# Minibinder design against a LAGLIDADG homing endonuclease domain

The target is a LAGLIDADG homing endonuclease domain-containing protein from a marine sediment metagenome.

Target sequence: MVNNDYIRGYFDAHGYIYSTKRPSGALRWRIIFQDQDRSQIGRAHTFLTDEGYHPGIYPRKDKGLLFGPRNVQKIIITRQAELKRFIKEIGTERPEMQERFSQFLIDKGVAVV

Starting binder sequence: DPKEDIEDLIDAFQDAEHNAEKPMRNFASEIRAFTDEDVDYAVAEIRREIGGPAGDRLIAEIRRVKNQ

Predicted complex (target, then binder):
């Protein structure tokens, strides 16, 4: 059954959060999942879409990687409000990702107490 | 909160364009809901943060959707 607990485990195995910097210096954050198993990533994309997220799903473009561009796909959650929701409702059990989630919330001025 | 939504749409638009997906269809209903003030904010934000031909394409698509 695909639910929030399943997606948390899926994020812990296949996901991460990162930021990029705009010319103004503003940080824009994203949650990404990557997986070569098209069935698994498709189910995750469908669940997130059904829950009201706007995830994109794309082929991975990492040319030159030994195992890179074959059948690997990625899901990207780009909307900062949806990242806030993901953190609150799904979360992560990986300590490094917990720290990055906290950095995101601090960057967005959200209380983290 | 409308400004955050606009910034999110701009970023989602860039992600779709960068990854070779056709970006326009997923955003049209949200762009149609923009007030004139929302459009003005979006155009200014795109010019400030993106600029160039990529910014021009995004602005043109927003105006196209509003003119449908």
């Amino acid at each position: 059954m695909v639910n929030n607990d399943y997606i948390r485990g899926y994020f812990d195995a296949h996901g991460y959060i990162y930021s990029t910097k705009r010319p103004s210096g503003a940080l824009r954050w994203r949650i990404i999942f990557q997986d070569q198993d098209r069935s698994q990533i498709g189910r995750a994309h469908t669940f997130l879409t059904d829950e009201g997220y706007h995830p994109g799903i794309y082929p991975r473009k990492d040319k030159g990687l030994l195992f890179g561009p074959r059948n690997v796909q990625k899901i990207i959650i780009t909307r900062q409000a949806e990242l806030k929701r993901f953190i609150k409702e799904i979360g992560t059990e990986r300590p490094e990702m917990q720290e990055r989630f906290s950095q995101f919330l601090i960057d967005k001025g959200v209380a983290v107490v | 909160d409308p400004k955050e939504d606009i910034e999110d749409l701009i970023d989602a638009f860039q992600d779709a364009e960068h990854n070779a997906e056709k970006p326009m269809r997923n955003f049209a209903s949200e762009i149609r809901a923009f007030t004139d003030e929302d459009v003005d904010y979006a155009v200014a934000e795109i010019r400030r943060e993106i600029g160039g031909p990529a910014g021009d394409r995004l602005i043109a698509e927003i105006r196209r959707v509003k003119n449908q």

All structures and binding effects here are computed, and experiments would be needed to confirm them.

## Mutant 1: Glu21→Trp

Glu21→Trp, in helix 2 of the binder, is predicted to be roughly neutral. Neither side chain makes a lasting contact with the target, so the large indole ring adds nothing directly.

The binder does shift. Its Glu4, Glu7 and Asp8 gain contacts with target Gln80, while Glu7 and Asp8 lose their salt bridges to target Arg28 and Ala12 leaves target Thr78. These gains and losses may cancel. The starting design remains the baseline.

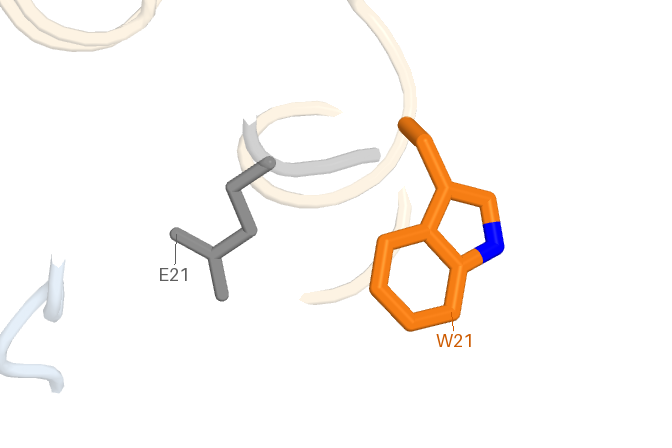
Glu21→Trp with the old binder laid onto the new pose, showing the old side chain in gray and the new in orange; target residues, blue in the close-ups, are too distant to appear. In every panel, a dashed line is a polar contact in that particular model; the text goes by what most predictions agree on, which may be fewer bonds.

## Mutant 2: Asp8→Tyr/Arg48→Asn/Glu49→Gln

With Asp8→Tyr/Arg48→Asn/Glu49→Gln, predicted binding is reduced, and the binder cannot be placed reliably. In the baseline, Asp8 of helix 1 forms a salt bridge with target Arg28, lies against Arg79 and Gln80, and hydrogen-bonds to the backbone of Gln80 and Ala81. In helix 3, binder Glu49 rests against target Arg22 and hydrogen-bonds to Ser24, while binder Arg48 has no steady partner.

The mutant removes negative charge beside target arginines and puts a bulky ring in a polar site. Either could be responsible, and the edits are dropped together.

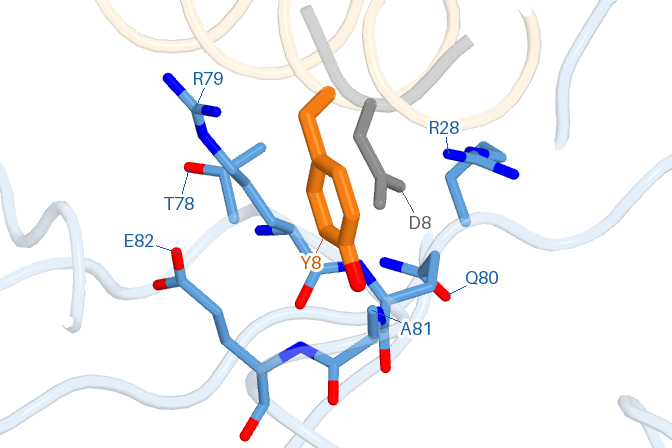
Asp8→Tyr laid onto the earlier design's pose, with target Arg28 and Thr78 through Glu82.

## Mutant 3: Glu49→Met

Glu49→Met is predicted to be deleterious, leaving no dependable model of the complex. Methionine could still lie along target Arg22, but it is a poor substitute for a carboxylate that hydrogen-bonds to both the side chain and backbone of Ser24. This spot on helix 3 probably benefits from a polar, negative tip, and the baseline keeps Glu49.

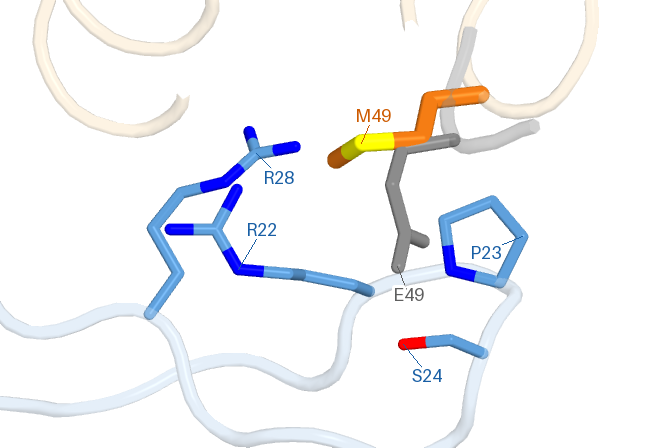
Glu49→Met beside target Arg22, Pro23, Ser24 and Arg28.

## Mutant 4: Asp8→Glu

Computed binding goes down with Asp8→Glu, and the binder's placement becomes uncertain. The charge is preserved, but the side chain grows by one methylene. In this baseline, binder Asp8 reaches both target Arg28 and the backbone of Gln80 and Ala81, and a longer side chain may not fit that same arrangement. The edit is not kept.

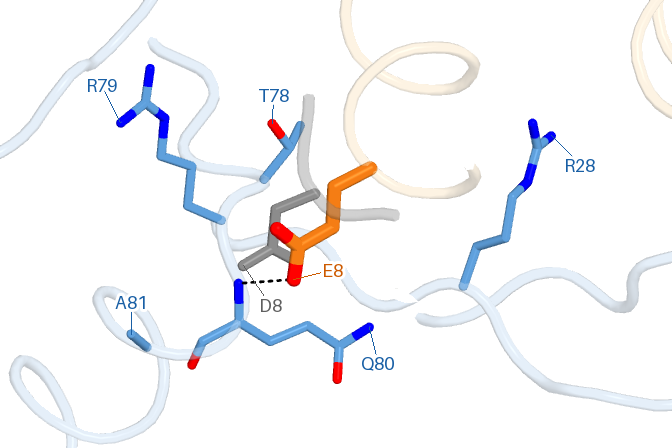
Asp8→Glu with target Arg28, Thr78, Arg79, Gln80 and Ala81.

## Mutant 5: Asp5→Asn/Glu7→Asn/Phe27→Trp/Glu30→Asp

Asp5→Asn/Glu7→Asn/Phe27→Trp/Glu30→Asp comes out ahead in the prediction. In helix 1, Asn7 gives up the glutamate's salt bridge to target Arg28 and instead lies against Arg22, hydrogen-bonding to it through both side chain and backbone. Asn5 just grazes target Arg79, where Asp5 had no steady contact.

In helix 2, Trp27 rests against target Arg79, which phenylalanine only brushed. A broad indole ring is a good general partner for arginine. Asp30 preserves the salt bridge to that same residue.

Elsewhere, binder Glu4 gains salt bridges to target Arg28 and Lys108 and a contact with Gln80. Binder Ala12 and Asp15 lose their packing against target Thr78 and Arg30, respectively. No single edit can be credited, and all four enter the baseline.

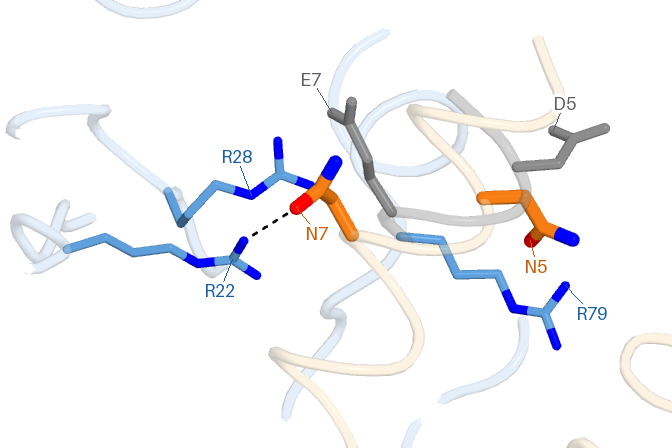
Glu7→Asn and Asp5→Asn with target Arg22, Arg28 and Arg79.

## Mutant 6: Glu17→Asp

Predicted binding is improved by Glu17→Asp, in the loop after helix 1. Glutamate had no stable partner, whereas aspartate forms a salt bridge with target Lys61. The shorter, less flexible side chain may hold its charge in a better place.

Binder Ala16 also settles against target Tyr58, and binder Asn26 against target His54. In exchange, binder Asn19 loses its contacts with target Tyr58 and Lys74, and binder Glu4 its bridge to Lys108. Asp17 is carried forward.

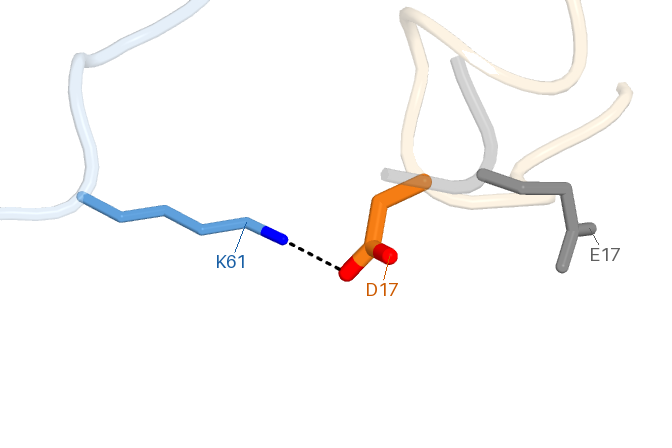
Glu17→Asp next to target Lys61.

## Mutant 7: Asp15→Asn

Asp15→Asn is predicted to be strongly deleterious, with no reliable bound position. In the baseline, this helix 1 aspartate forms a salt bridge with target Arg30, touches Ile76 and hydrogen-bonds to Thr78. Asparagine has almost the same shape and can still hydrogen-bond, so the missing negative charge is the likeliest cause. Asp15 stays.

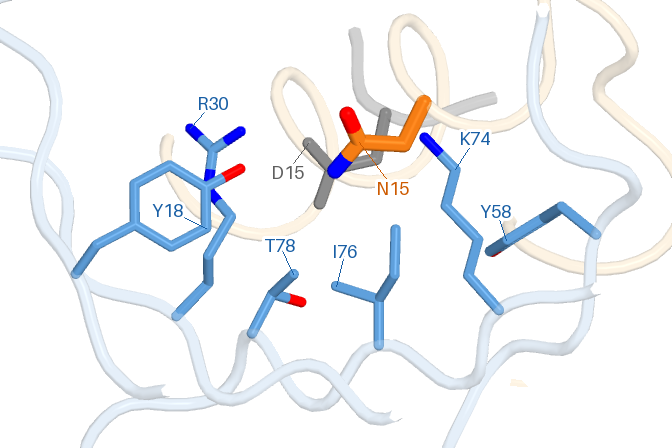
Asp15→Asn among target Tyr18, Arg30, Tyr58, Lys74, Ile76 and Thr78.

## Mutant 8: Asp8→Glu

Asp8→Glu, now made on the updated baseline, is predicted to be beneficial. Glu8 gives up the aspartate's salt bridge to target Arg28 but keeps the contact with Arg79 and the hydrogen bond to the Gln80 backbone. Its longer side chain also lies against Thr78 and Gln80, and binder Trp27 gains a contact with target Thr78.

The same edit lowered computed binding in mutant 4, so its surroundings matter. One possible explanation is that binder Glu4 now pairs with target Arg28, freeing position 8 to fit along the Thr78 to Gln80 stretch. Glu8 joins the baseline.

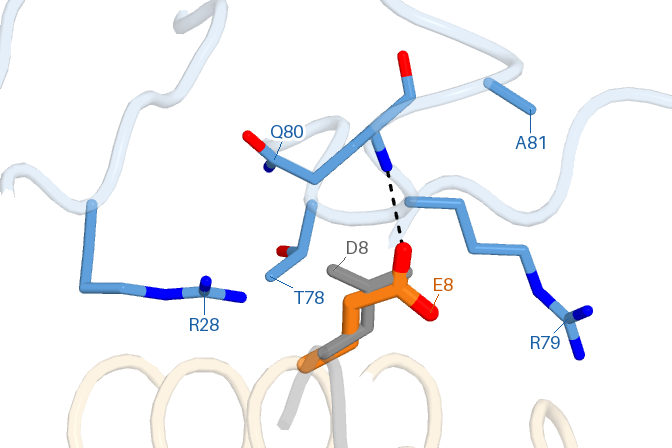
Asp8→Glu with target Arg28 and Thr78 through Ala81.

## Mutant 9: Glu4→Thr

Computed binding goes down sharply with Glu4→Thr, and no convincing complex is modelled. Near the start of helix 1, Glu4 forms a salt bridge with target Arg28 and lies against Gln80. Threonine is short, uncharged and less suited to a helix. Losing the bridge may be especially costly now that binder positions 7 and 8 no longer pair with Arg28. The baseline retains Glu4.

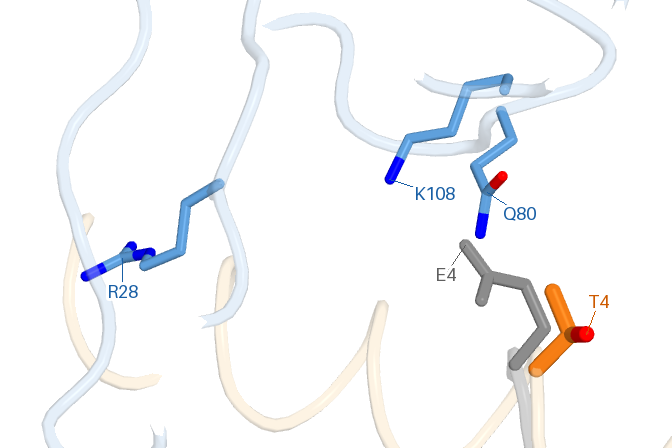
Glu4→Thr with target Arg28, Gln80 and Lys108.

## Mutant 10: His18→Gly/Arg25→Glu/Lys66→Arg

His18→Gly/Arg25→Glu/Lys66→Arg gives improved predicted binding. The positions lie in the loop after helix 1, in helix 2 and in helix 4, and none steadily contacts the target before or after. Elsewhere, binder Glu8 loses its packing against target Gln80, and binder Lys22 loses a hydrogen bond to the backbone of target Ile57.

The contacts do not explain the gain. Glycine might ease the loop's turn, or a more negative binder might suit this arginine-rich surface, but neither idea is tested separately. All three edits are carried forward.

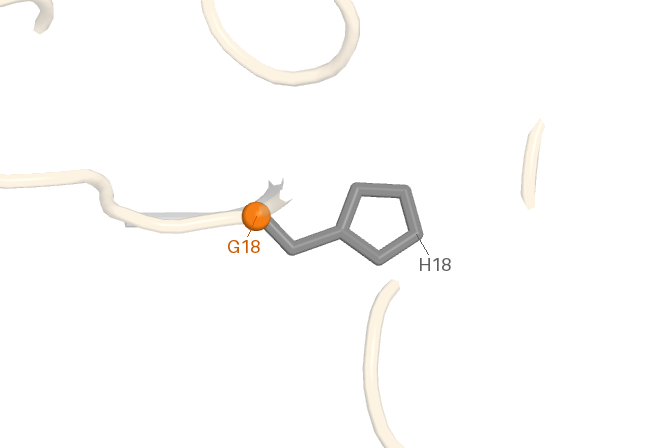
His18→Gly, with no target residue near enough to be drawn.

## Mutant 11: Asp30→Tyr

Asp30→Tyr falls far behind in the prediction, and the binder no longer has a well-defined position. Asp30 in helix 2 forms a salt bridge with target Arg79, as the original glutamate did. Tyrosine can stack with arginine but cannot balance its charge, and binder Trp27 already supplies a ring there. An acid appears to be the better partner, and Asp30 is retained.

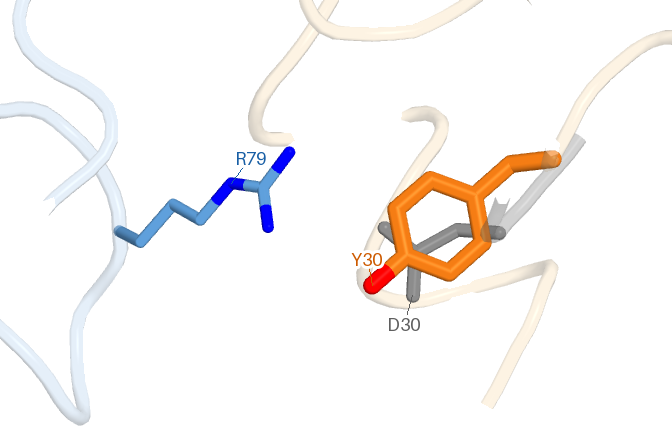
Asp30→Tyr beside target Arg79.

## Mutant 12: Asn7→Val

With Asn7→Val in helix 1, predicted binding is reduced. Asparagine hydrogen-bonds to target Arg22 through its side chain and backbone. Valine loses these bonds and leans against Arg28 instead.

Binder Glu45 also loses its salt bridge to target Arg22, and binder Glu8 its contact with Thr78. Binder Asp11 gains contacts with target Arg30 and Thr78, and binder Asp15 a hydrogen bond to Thr78, but these apparently do not make up for the looser hold on Arg22. The baseline keeps Asn7.

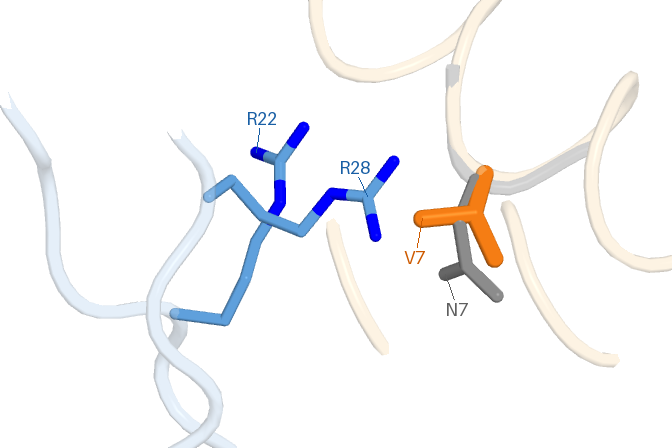
Asn7→Val with target Arg22 and Arg28.

## Mutant 13: Asp11→Asn/Pro23→Leu/Asp30→Glu

Asp11→Asn/Pro23→Leu/Asp30→Glu is predicted to be highly deleterious, and its bound position is unresolved. In the baseline, Asp11 of helix 1 forms salt bridges with target Arg22, Arg28 and Arg30. In helix 2, binder Pro23 only skims target Tyr58, and binder Asp30 pairs with Arg79.

Neutralizing Asp11 within that arginine cluster is the main suspect, since glutamate at position 30 made the Arg79 bridge in the starting design. Replacing the proline could also disturb helix 2, so the cause remains uncertain. None of the edits is kept.

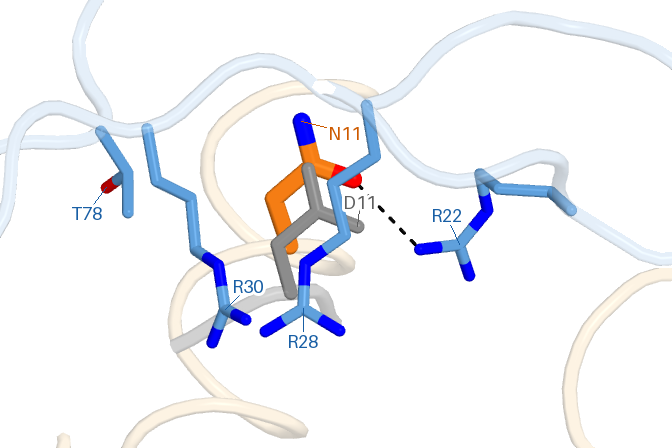
Asp11→Asn with target Arg22, Arg28, Arg30 and Thr78.

## Mutant 14: Glu4→Phe/Asn5→His/Glu8→Asp/Asp30→Gln

Predicted binding is greatly reduced by Glu4→Phe/Asn5→His/Glu8→Asp/Asp30→Gln, which yields no trustworthy complex. The mutant removes the charges with which binder Glu4 and Asp30 pair with target Arg28 and Arg79. It also shortens Glu8, which lies along target Thr78 and Arg79 and hydrogen-bonds to the Gln80 backbone. Binder Asn5 had only a marginal contact with Arg79.

The lost salt bridges are a plausible cause, consistent with mutants 9 and 11, although the effects cannot be separated. The baseline is unchanged.

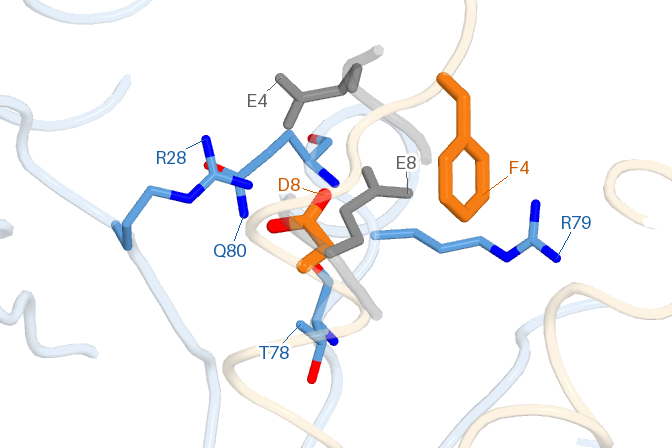
Glu8→Asp and Glu4→Phe laid onto the earlier design's pose, with target Arg28, Thr78, Arg79 and Gln80.

## Mutant 15: Asn5→Asp/Asn7→Asp/Asp17→Asn/Asn26→Val

Asn5→Asp/Asn7→Asp/Asp17→Asn/Asn26→Val sends computed binding far down and leaves the binder's placement in doubt. In the baseline, Asn26 of helix 2 lies against target His54 and hydrogen-bonds to the backbone of His54 and Pro55, while its own backbone bonds to Arg79. A valine side chain cannot hydrogen-bond, and Asn17 cannot form the loop's salt bridge to target Lys61.

The new aspartates at binder positions 5 and 7 add charge where the asparagines met target Arg79 and Arg22, but they do not rescue the combination. All four edits are dropped.

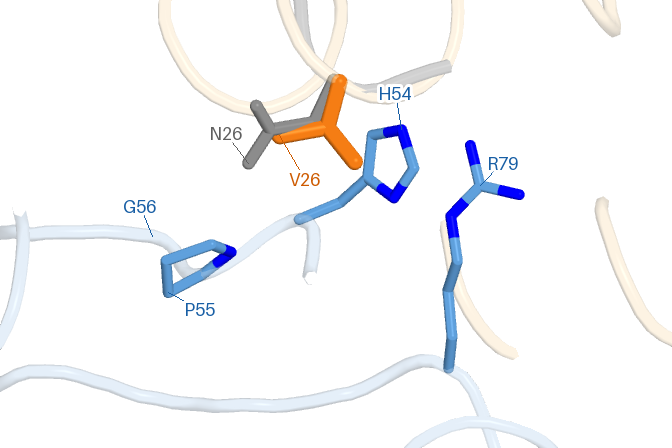
Asn26→Val laid onto the earlier design's pose, with target His54, Pro55, Gly56 and Arg79.

## Mutant 16: Asp11→Leu

Asp11→Leu comes out far behind in the prediction, without a credible bound arrangement. Leucine might reproduce some of the aspartate's packing against target Arg28 and Arg30, but not its salt bridges to them and to Arg22. This single edit shows that the position matters in its own right and, together with mutant 13, suggests that the cluster needs a negative charge. Asp11 stays.

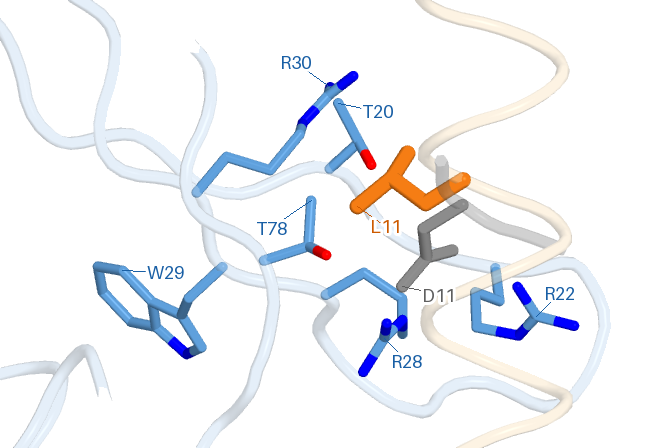
Asp11→Leu among target Thr20, Arg22, Arg28, Trp29, Arg30 and Thr78.

## Mutant 17: Glu4→Leu/Asn5→His/Ile10→Glu

Glu4→Leu/Asn5→His/Ile10→Glu, all in helix 1, is predicted to be strongly deleterious, and the complex cannot be modelled with confidence. Leucine removes the Glu4 salt bridge to target Arg28, and histidine replaces an asparagine that scarcely reaches Arg79. Glutamate at position 10 offers target Arg22 a charge, but takes away the hydrophobic isoleucine it rested against.

Every replacement of Glu4 loses the acid and fares poorly in the prediction, though the other edits may contribute here. The baseline is unchanged.

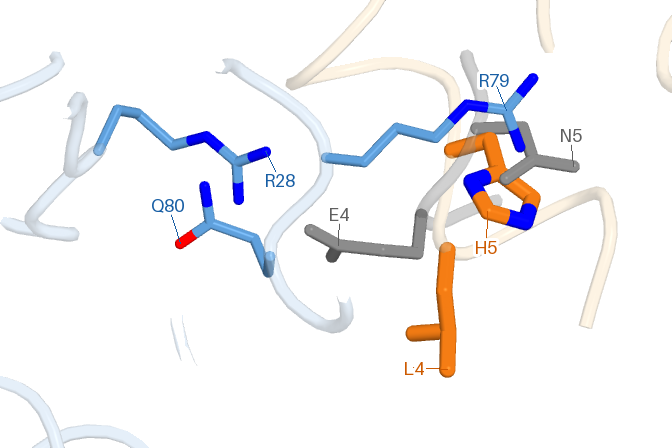
Glu4→Leu and Asn5→His laid onto the earlier design's pose, with target Arg28, Arg79 and Gln80.

## Final design

The best design overall is mutant 10, which has a confidently modelled interface and far better predicted binding than the start. It carries Asp5→Asn/Glu7→Asn/Asp8→Glu/Glu17→Asp/His18→Gly/Arg25→Glu/Phe27→Trp/Glu30→Asp/Lys66→Arg.

Final binder sequence: DPKENINELIDAFQDADGNAEKPMENWASDIRAFTDEDVDYAVAEIRREIGGPAGDRLIAEIRRVRNQ

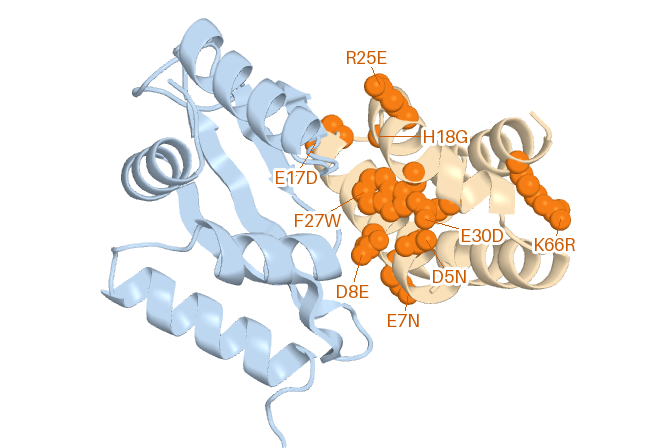
The whole final complex, with the target in pale blue, the binder in pale orange and side chains that differ from the start as orange spheres.

## What the target favors

The predictions favor acids placed precisely against the target's basic residues. Binder Asp11 sits among target Arg22, Arg28 and Arg30, supported by binder Glu4 at Arg28 and Asp15 at Arg30. Binder Asp30 pairs with target Arg79, and Asp17 with Lys61. From helix 3, Glu45 and Glu49 meet target Arg22.

Around these charges, the models favor a hydrogen-bonding side chain such as asparagine at binder position 7, facing target Arg22. Length also matters: aspartate is preferred at position 17, and glutamate at position 8 only in the later background. Binder Asn26 against the target's His54 and Pro55 backbone, Trp27 on Thr78 and Arg79, Ile10 on Arg22, and Ala16 and Lys22 on Tyr58 complete the interface, though none is tested alone.

The predictions argue against replacing the interface acids with hydrophobic, aromatic or neutral polar residues, even one as similar as asparagine. They also caution against assuming that an edit behaves the same way once its neighbors have changed.